Researcher: One residue catches my eye on this target: a tryptophan on a helix, broad and aromatic, with an aspartate and a leucine close by. The target is an HAD domain-containing protein from Pseudomonas, and the sequence may be only one domain of it.

Target sequence: MRDTPVYQYASFKYENLDMSKLGNNYCIFLDFDGVLHPDRAYMGRKGPVLTGDGDLFMWLPTLEKVLDDFPQCEIVLSTNWVRMLGFKRACKYLPQKISGRVVGATWHSAITRDPDLLNWWDTATRYEQICRYVASTQIENWVAIDDDVEGWPDVSLSRLVACKPQLGLGELDAAMRLREILTGQRRADAIDFRSAKNL

The binder is a 78-residue minibinder.

Starting design: SIEELAKEMLKVYKKGQVFLFTIEFKGVKEKDLKKIAKEFKKELKKLGLKIAKIIIPKDYIILTDKDGKPIIIEVILN

Modeller: That tryptophan is W120, with D116 and L117 just before it. The site also includes a strand running from A10 to N16, rich in aromatics, and a helical stretch around C131, R132 and A135. Keep in mind that nothing here is measured: the structures are computed, and each effect on binding is inferred from how a structure prediction model scores the interface.

Researcher: Start with I23L/D32L, in the binder's first strand and second helix. Does binding to the target drop?

Modeller: Yes, it is predicted to drop, so the start remains the best design so far. The model gives no trustworthy placement for the start or for this variant, so no contacts can explain the result. I23L only reshapes a greasy side chain, while D32L also removes a negative charge.

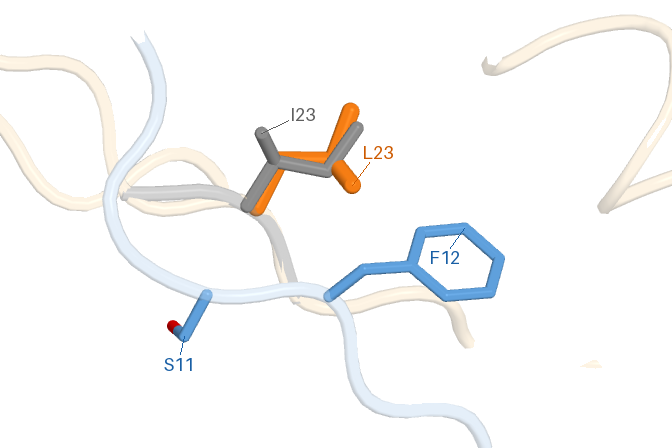
Close-up of I23L near the target's S11 and F12, with the old side chain gray, the new one orange, the target's residues blue, and the old binder laid onto the new pose. Only one of the repeated predictions is pictured each time, with dashes for its possible hydrogen bonds; the text follows the consensus of the predictions, so the two can differ.

Researcher: Next, E24F/F25V, neighbours in strand 1. One edit swaps a charge for an aromatic ring, the other trims a ring to a small side chain. Does the binder attach to the target better than before?

Modeller: No, it is expected to attach less well, and the start is kept. Again there is no reliable pose, so the loss can't be traced to either position.

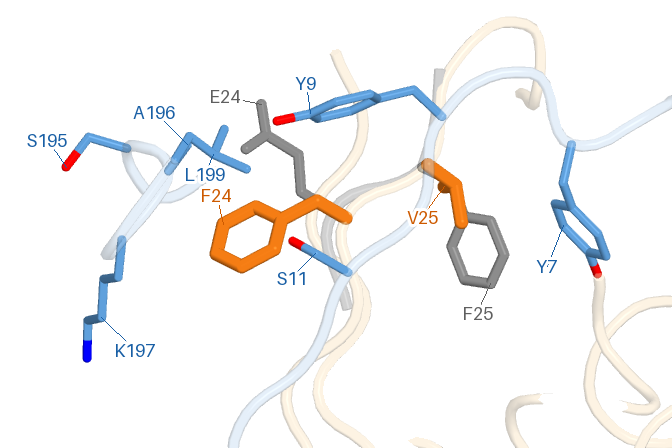
Close-up of E24F/F25V, with Y7, Y9, S11, S195, A196, K197 and L199 of the target drawn and the old binder laid onto the new pose.

Researcher: Could L20I/E24R, also in strand 1, boost binding? The first edit keeps a greasy side chain, and the second reverses a charge.

Modeller: No, predicted binding stays about level, and the start is kept. With no dependable contacts, the most to say is that this pair makes no clear difference.

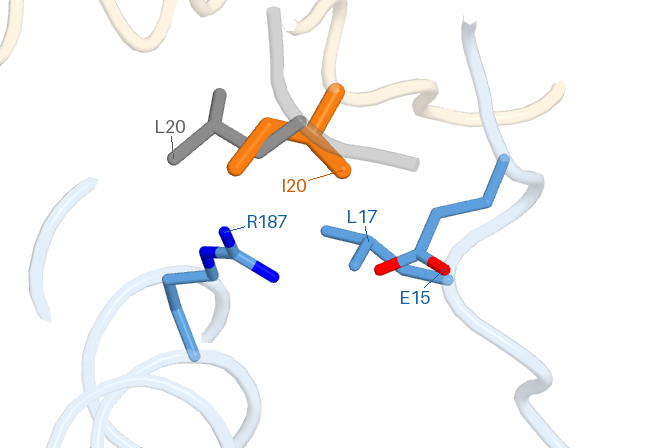
Close-up of L20I, with the target's E15, L17 and R187 drawn.

Researcher: Take I2V/P70Y: a slightly smaller side chain in helix 1, and a tyrosine for a proline in strand 4. Would the binder hold the target more firmly?

Modeller: No, less firmly by the model's reckoning. The start remains the best design so far. The pose is still too uncertain to say which edit costs more.

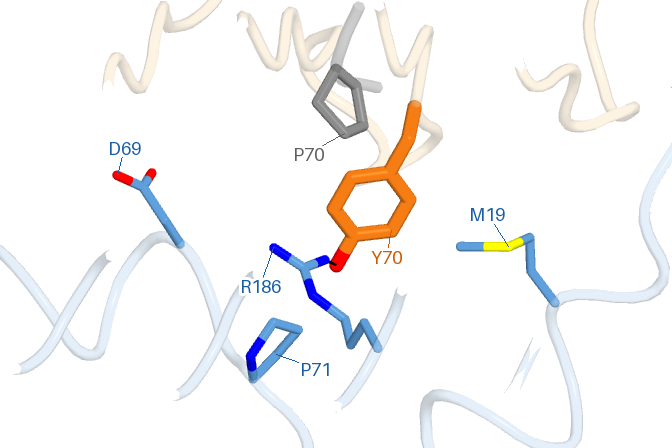
Close-up of P70Y, with the target's M19, D69, P71 and R186 drawn.

Researcher: Does D32W/I36T strengthen binding? Both sit in helix 2. One puts a large aromatic in place of an acid, the other a small polar side chain in place of a greasy one.

Modeller: No, predicted binding gets weaker, and the start is kept. D32 has now been replaced twice, by leucine and by tryptophan, and each variant scores worse. Each time a second edit came along, so position 32 can't be blamed alone.

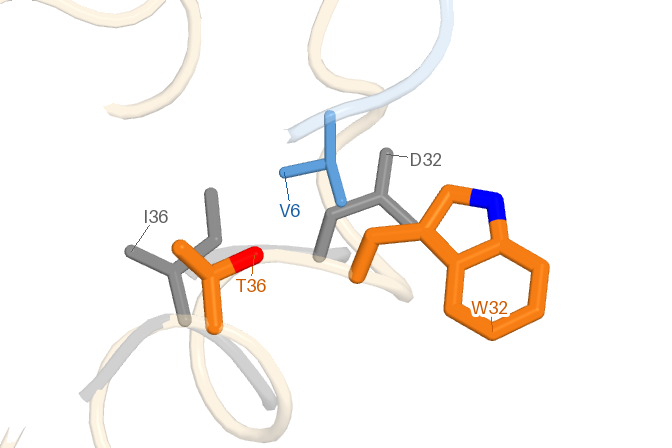
Close-up of D32W/I36T, with V6 of the target drawn and the old binder laid onto the new pose.

Researcher: Now E8M/K53N, in helix 1 and strand 2. Each edit removes a charge. Does binding drop?

Modeller: No, it is predicted to hold steady. The start is kept. No contact is trustworthy enough to show what either charge was doing.

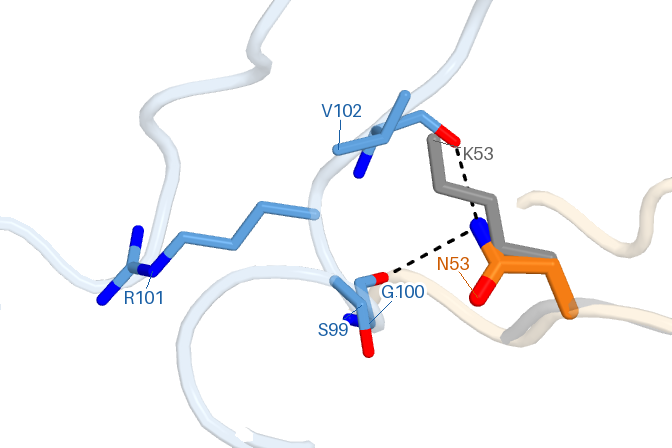
Close-up of K53N, with S99, G100, R101 and V102 of the target drawn and the old binder laid onto the new pose.

Researcher: And I55G/P57Q? One strips a side chain from strand 2, the other puts a polar group in the loop after it. Is attachment any better?

Modeller: No, it is modelled as about the same as before, so the start stays in place. Without a settled pose, the contacts offer no explanation.

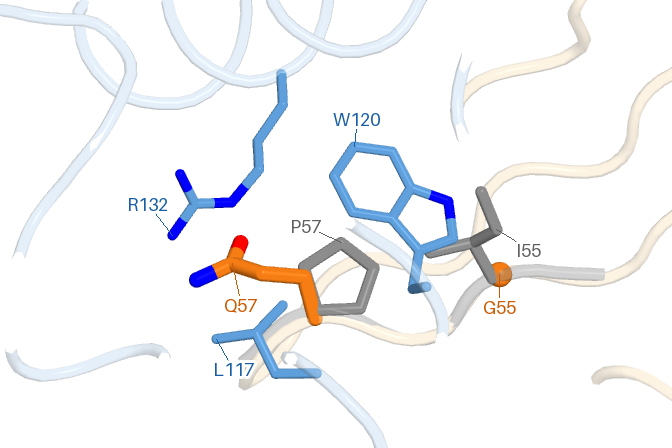
Close-up of I55G/P57Q, with the target's L117, W120 and R132 drawn and the old binder laid onto the new pose.

Researcher: Could L20K/K53E boost binding? Strand 1 gains a positive charge, and strand 2 trades a positive charge for a negative one.

Modeller: Yes, it likely boosts binding, and by a large margin. This variant becomes the best design so far, with both edits carried forward. It also has a pose the model trusts: K20 pairs backbone to backbone with the target's E15 and lies against Q138, while E53 rests on P153. A lysine's positive charge may suit the neighbourhood of acidic E15, though that is an inference, and the two edits can't be separated.

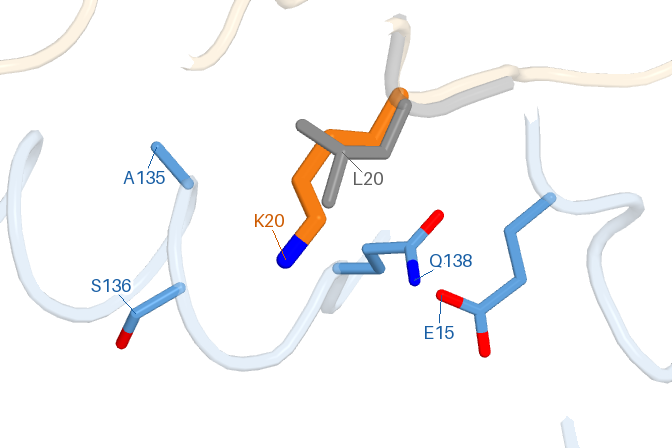
Close-up of L20K, with E15, A135, S136 and Q138 of the target drawn and the old binder laid onto the new pose.

Researcher: Q17H/I55V comes next. Position 17 is in the loop before strand 1, and position 55 is in strand 2. Would the binder hold on more firmly?

Modeller: Yes, more firmly, according to the prediction, and both edits are carried forward. The contacts don't explain why. Q17 has only slight contact with the target's N16, L17 and M19, and H17 is just as marginal beside L17, D18 and E140. I55 sits against Y127, E128 and C131, whereas the smaller V55 only grazes the first two.

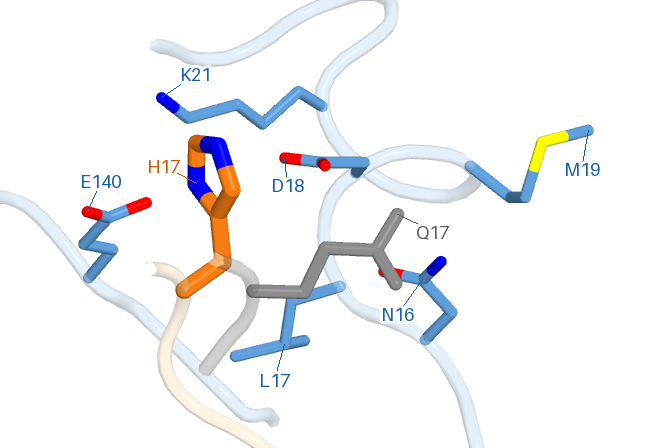
Close-up of Q17H, with N16, L17, D18, M19, K21 and E140 of the target drawn.

Researcher: Does I23M/F25L, in strand 1, strengthen binding? Both edits swap one greasy side chain for another.

Modeller: No, predicted binding stays about the same, and the best design so far is unchanged. I23 nestles against the target's Y9 and F12, and M23 has no lasting contact. L25 still covers Y7, as F25 does. Elsewhere, F19 gains Y14 while K26 loses Q8. Perhaps these gains and losses roughly cancel.

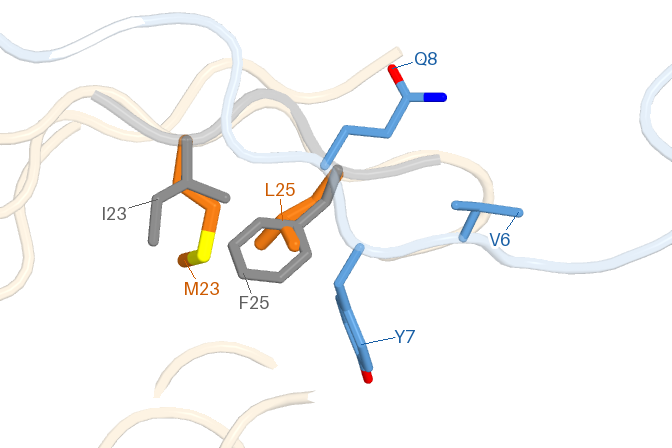
Close-up of I23M/F25L, with the target's V6, Y7 and Q8 drawn and the old binder laid onto the new pose.

Researcher: Try E8V/K58L/T64E: helix 1, the loop facing W120, and strand 3. Does binding drop?

Modeller: Yes, it is predicted to drop a long way, and the variant is set aside. In the best design so far, E8 lies on the target's F12, K58 covers D116, L117 and W120, and T64 touches V155. The variant has no reliable pose at all. One plausible reason is that E64 brings a charge up to greasy V155, but three edits change together and none can be singled out.

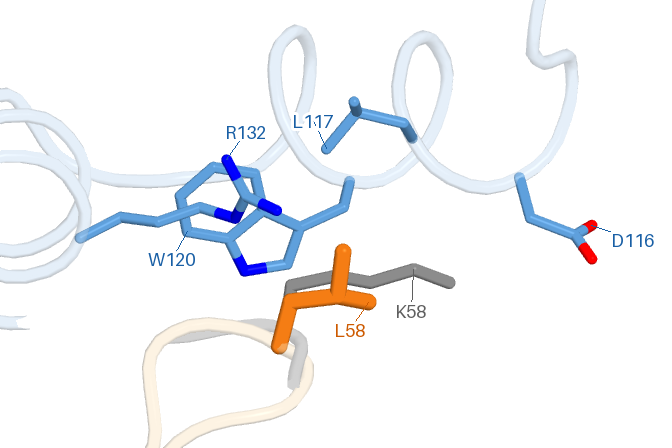
Close-up of K58L, with D116, L117, W120 and R132 of the target drawn.

Researcher: What about E8D/D59S? Position 8 keeps its charge on a shorter side chain, and loop position 59 loses its charge. Is attachment better than before?

Modeller: No, it is expected to be much worse, so neither edit is kept. D8 still reaches the target's F12, and adds F193 and a salt bridge with K197. D59, however, has a salt bridge with R132, and S59 has no stable contact. Serine carries no charge to offer R132, which may be part of the loss. The whole pose also shifts: H17 and V18 pick up contacts with N16 and L17, while K20 loses Q138, E53 loses P153 and P57 loses W120.

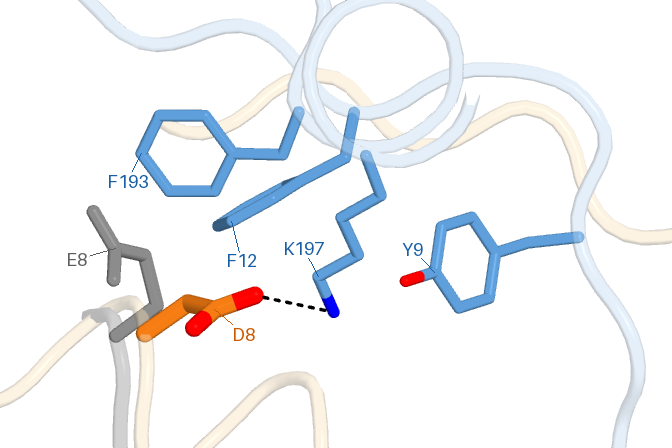
Close-up of E8D, with Y9, F12, F193 and K197 of the target drawn and the old binder laid onto the new pose.

Researcher: Could E30H/K58P/I72V boost binding? That touches helix 2, the loop by W120, and strand 4.

Modeller: Yes, it likely boosts binding, and all three edits are carried forward. Yet the edited positions hardly change their contacts. P58 covers the target's D116, L117 and W120 just as K58 does, V72 stays on A135 as I72 does, and position 30 has no steady contact either way. The differences lie elsewhere: H17 and F19 gain backbone pairings with L17 and E15, and F19 reaches T137, while K20 loses Q138 and P57 loses C131. The contacts don't show which edit helps.

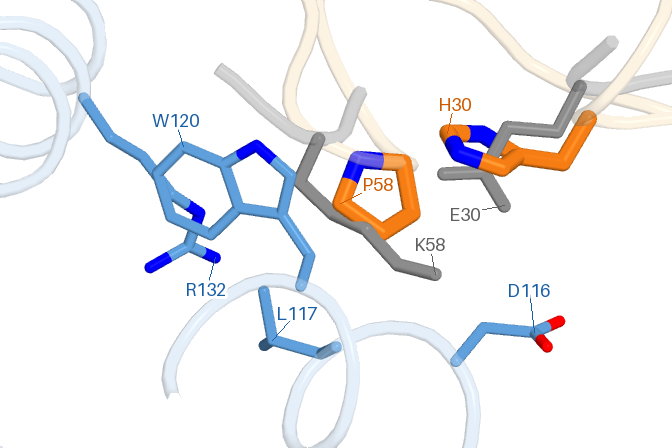
Close-up of E30H/K58P, with the target's D116, L117, W120 and R132 drawn.

Researcher: Had the designers chosen K26F/E53D/D67L, in strand 1, strand 2 and a loop, would the binder hold on more firmly?

Modeller: No, about as firmly as before in the model, so the best design so far stands. F26 keeps the backbone pairing with the target's Q8 but loses K26's contact with Y9 and A10. D53 stays on P153 and adds a hydrogen bond to Y127. L67 gives up only a faint contact with V155. F19 also loses E15 and T137. The new bond may offset some of those losses.

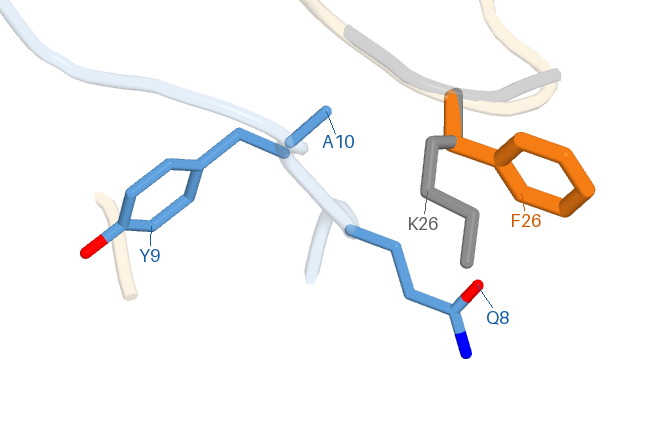
Close-up of K26F, with Q8, Y9 and A10 of the target drawn.

Researcher: Does K20Y/I36M/A52R strengthen binding? These sit in strand 1, helix 2 and strand 2.

Modeller: No, predicted binding gets far weaker, and the variant is dropped. Before the change, K20 pairs through its backbone with the target's E15, I36 covers Y7 and A52 sits on V155. Afterwards no placement can be trusted. A long, charged arginine is a poor match for greasy V155 where a small alanine fits, which may contribute, but the three edits can't be told apart.

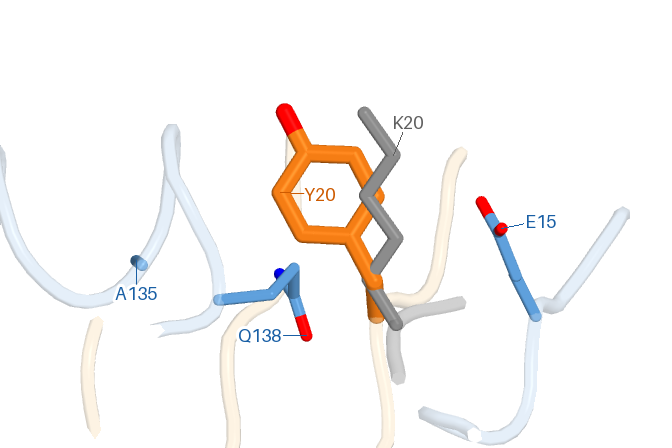
Close-up of K20Y, with the target's E15, A135 and Q138 drawn.

Researcher: Consider A52P/L77F, in strands 2 and 4. Does binding drop?

Modeller: Yes, it is predicted to drop sharply, and neither edit is kept. P52 has only a weak hold on the target's V155, where A52 sits snugly. Position 77 has no steady contact before or after. Nearby, H17 loses its backbone pairing with L17 and its contact with M19, gaining a hydrogen bond to D18, and V18 moves from Y14 to L17. These changes don't fully account for so large a fall.

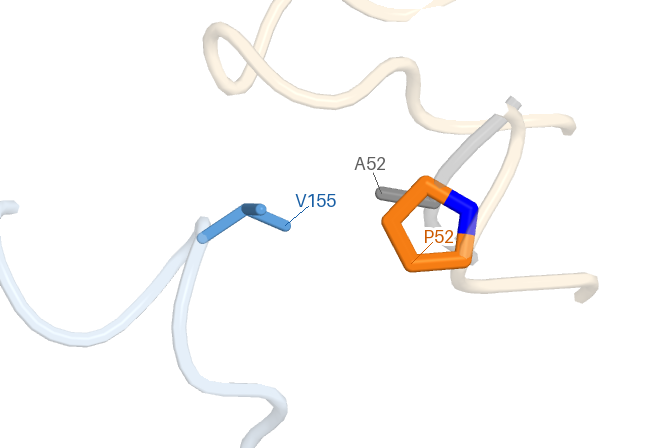
Close-up of A52P, with V155 of the target drawn.

Researcher: V28F/I56F puts a phenylalanine in each of two loops. Does the binder attach better?

Modeller: No, it is modelled as attaching less well, so the best design so far is kept. I56 makes a backbone hydrogen bond to the target's W120, and F56 merely brushes that residue. V28's faint touch on Y7 disappears too. H17 loses M19, and F19 loses E15 and T137. The bulkier ring at 56 may crowd the loop, though V28F could also contribute.

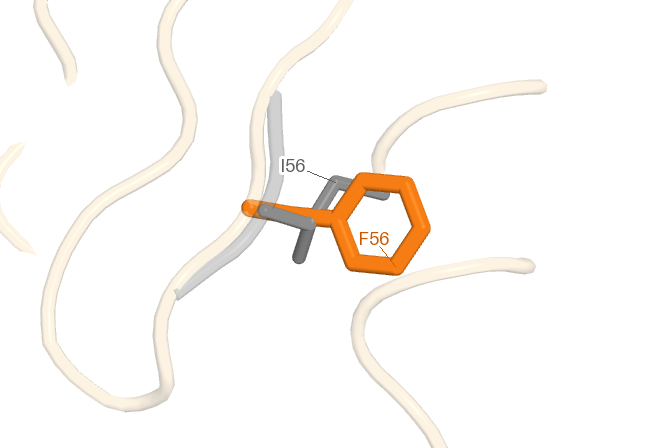
Close-up of I56F, with no target residue close enough to be drawn.

Researcher: Could P58Y/I62E boost binding? One edit puts a large aromatic in the loop by W120, the other a negative charge in strand 3.

Modeller: No, it likely reduces binding, and by a large margin. The variant is not kept. P58 covers the target's D116, L117 and W120, and I62 sits against C131 and A135. With both changed, the model has no confidence in any pose. A charge facing the largely nonpolar C131 and A135 may be one cause, but P58Y can't be cleared.

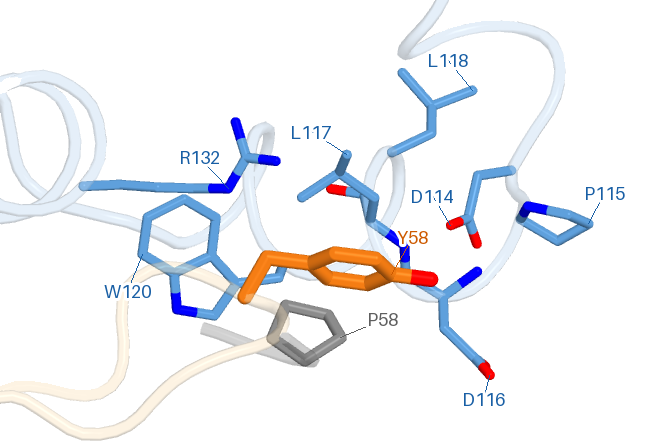
Close-up of P58Y, with the target's D114, P115, D116, L117, L118, W120 and R132 drawn and the variant laid onto the earlier design's pose.

Researcher: So which design stands as the overall best?

Modeller: The one that adds E30H/K58P/I72V to L20K/K53E and Q17H/I55V. It is predicted to be far better than the start, with a confident interface, though whether it really binds is unknown.

Final design: SIEELAKEMLKVYKKGHVFKFTIEFKGVKHKDLKKIAKEFKKELKKLGLKIAEIVIPPDYIILTDKDGKPIVIEVILN

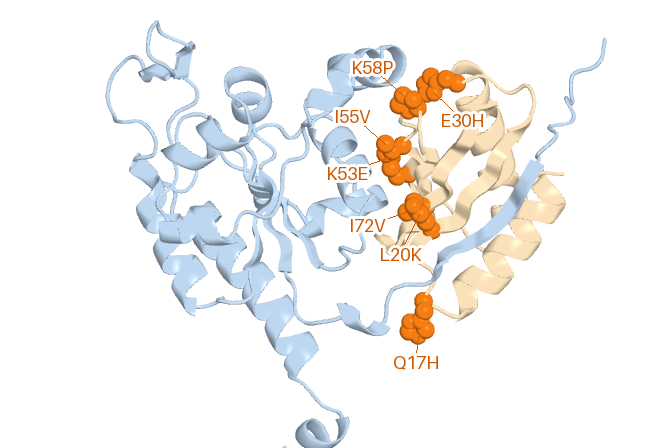
The whole final complex, with the target pale blue, the binder pale orange, and the side chains that differ from the start shown as orange spheres.

Researcher: What does this target want from a binder?

Modeller: The predictions favor a strand laid along the target's own strand. Binder residues 19, 20, 22, 24 and 26 pair by backbone with the target between Q8 and E15. Around them, greasy side chains at 2, 5, 21, 23, 25 and 36 cover Y7, Y9, F12 and Y14. Leucine seems tolerable at 25, at least alongside I23M. At 20, lysine appears in the large gain, leucine and isoleucine score alike in the unsettled start, and tyrosine appears only in a failed triple.

The second patch surrounds W120. Position 58 favors a compact proline. Lysine makes the same contacts, while leucine and tyrosine appear only in variants that fail alongside other edits. I56 is best left alone, and D59 should probably stay acidic to pair with R132.

Beside C131 and A135, positions 62 and 72 call for nonpolar side chains, and position 52 calls for a small one against V155. Arginine and proline at 52 both come with large predicted losses, each in company. So avoid placing charge against those greasy spots, avoid bulk in the loop by W120, and test the suspect edits one at a time, because most of these verdicts belong to combinations.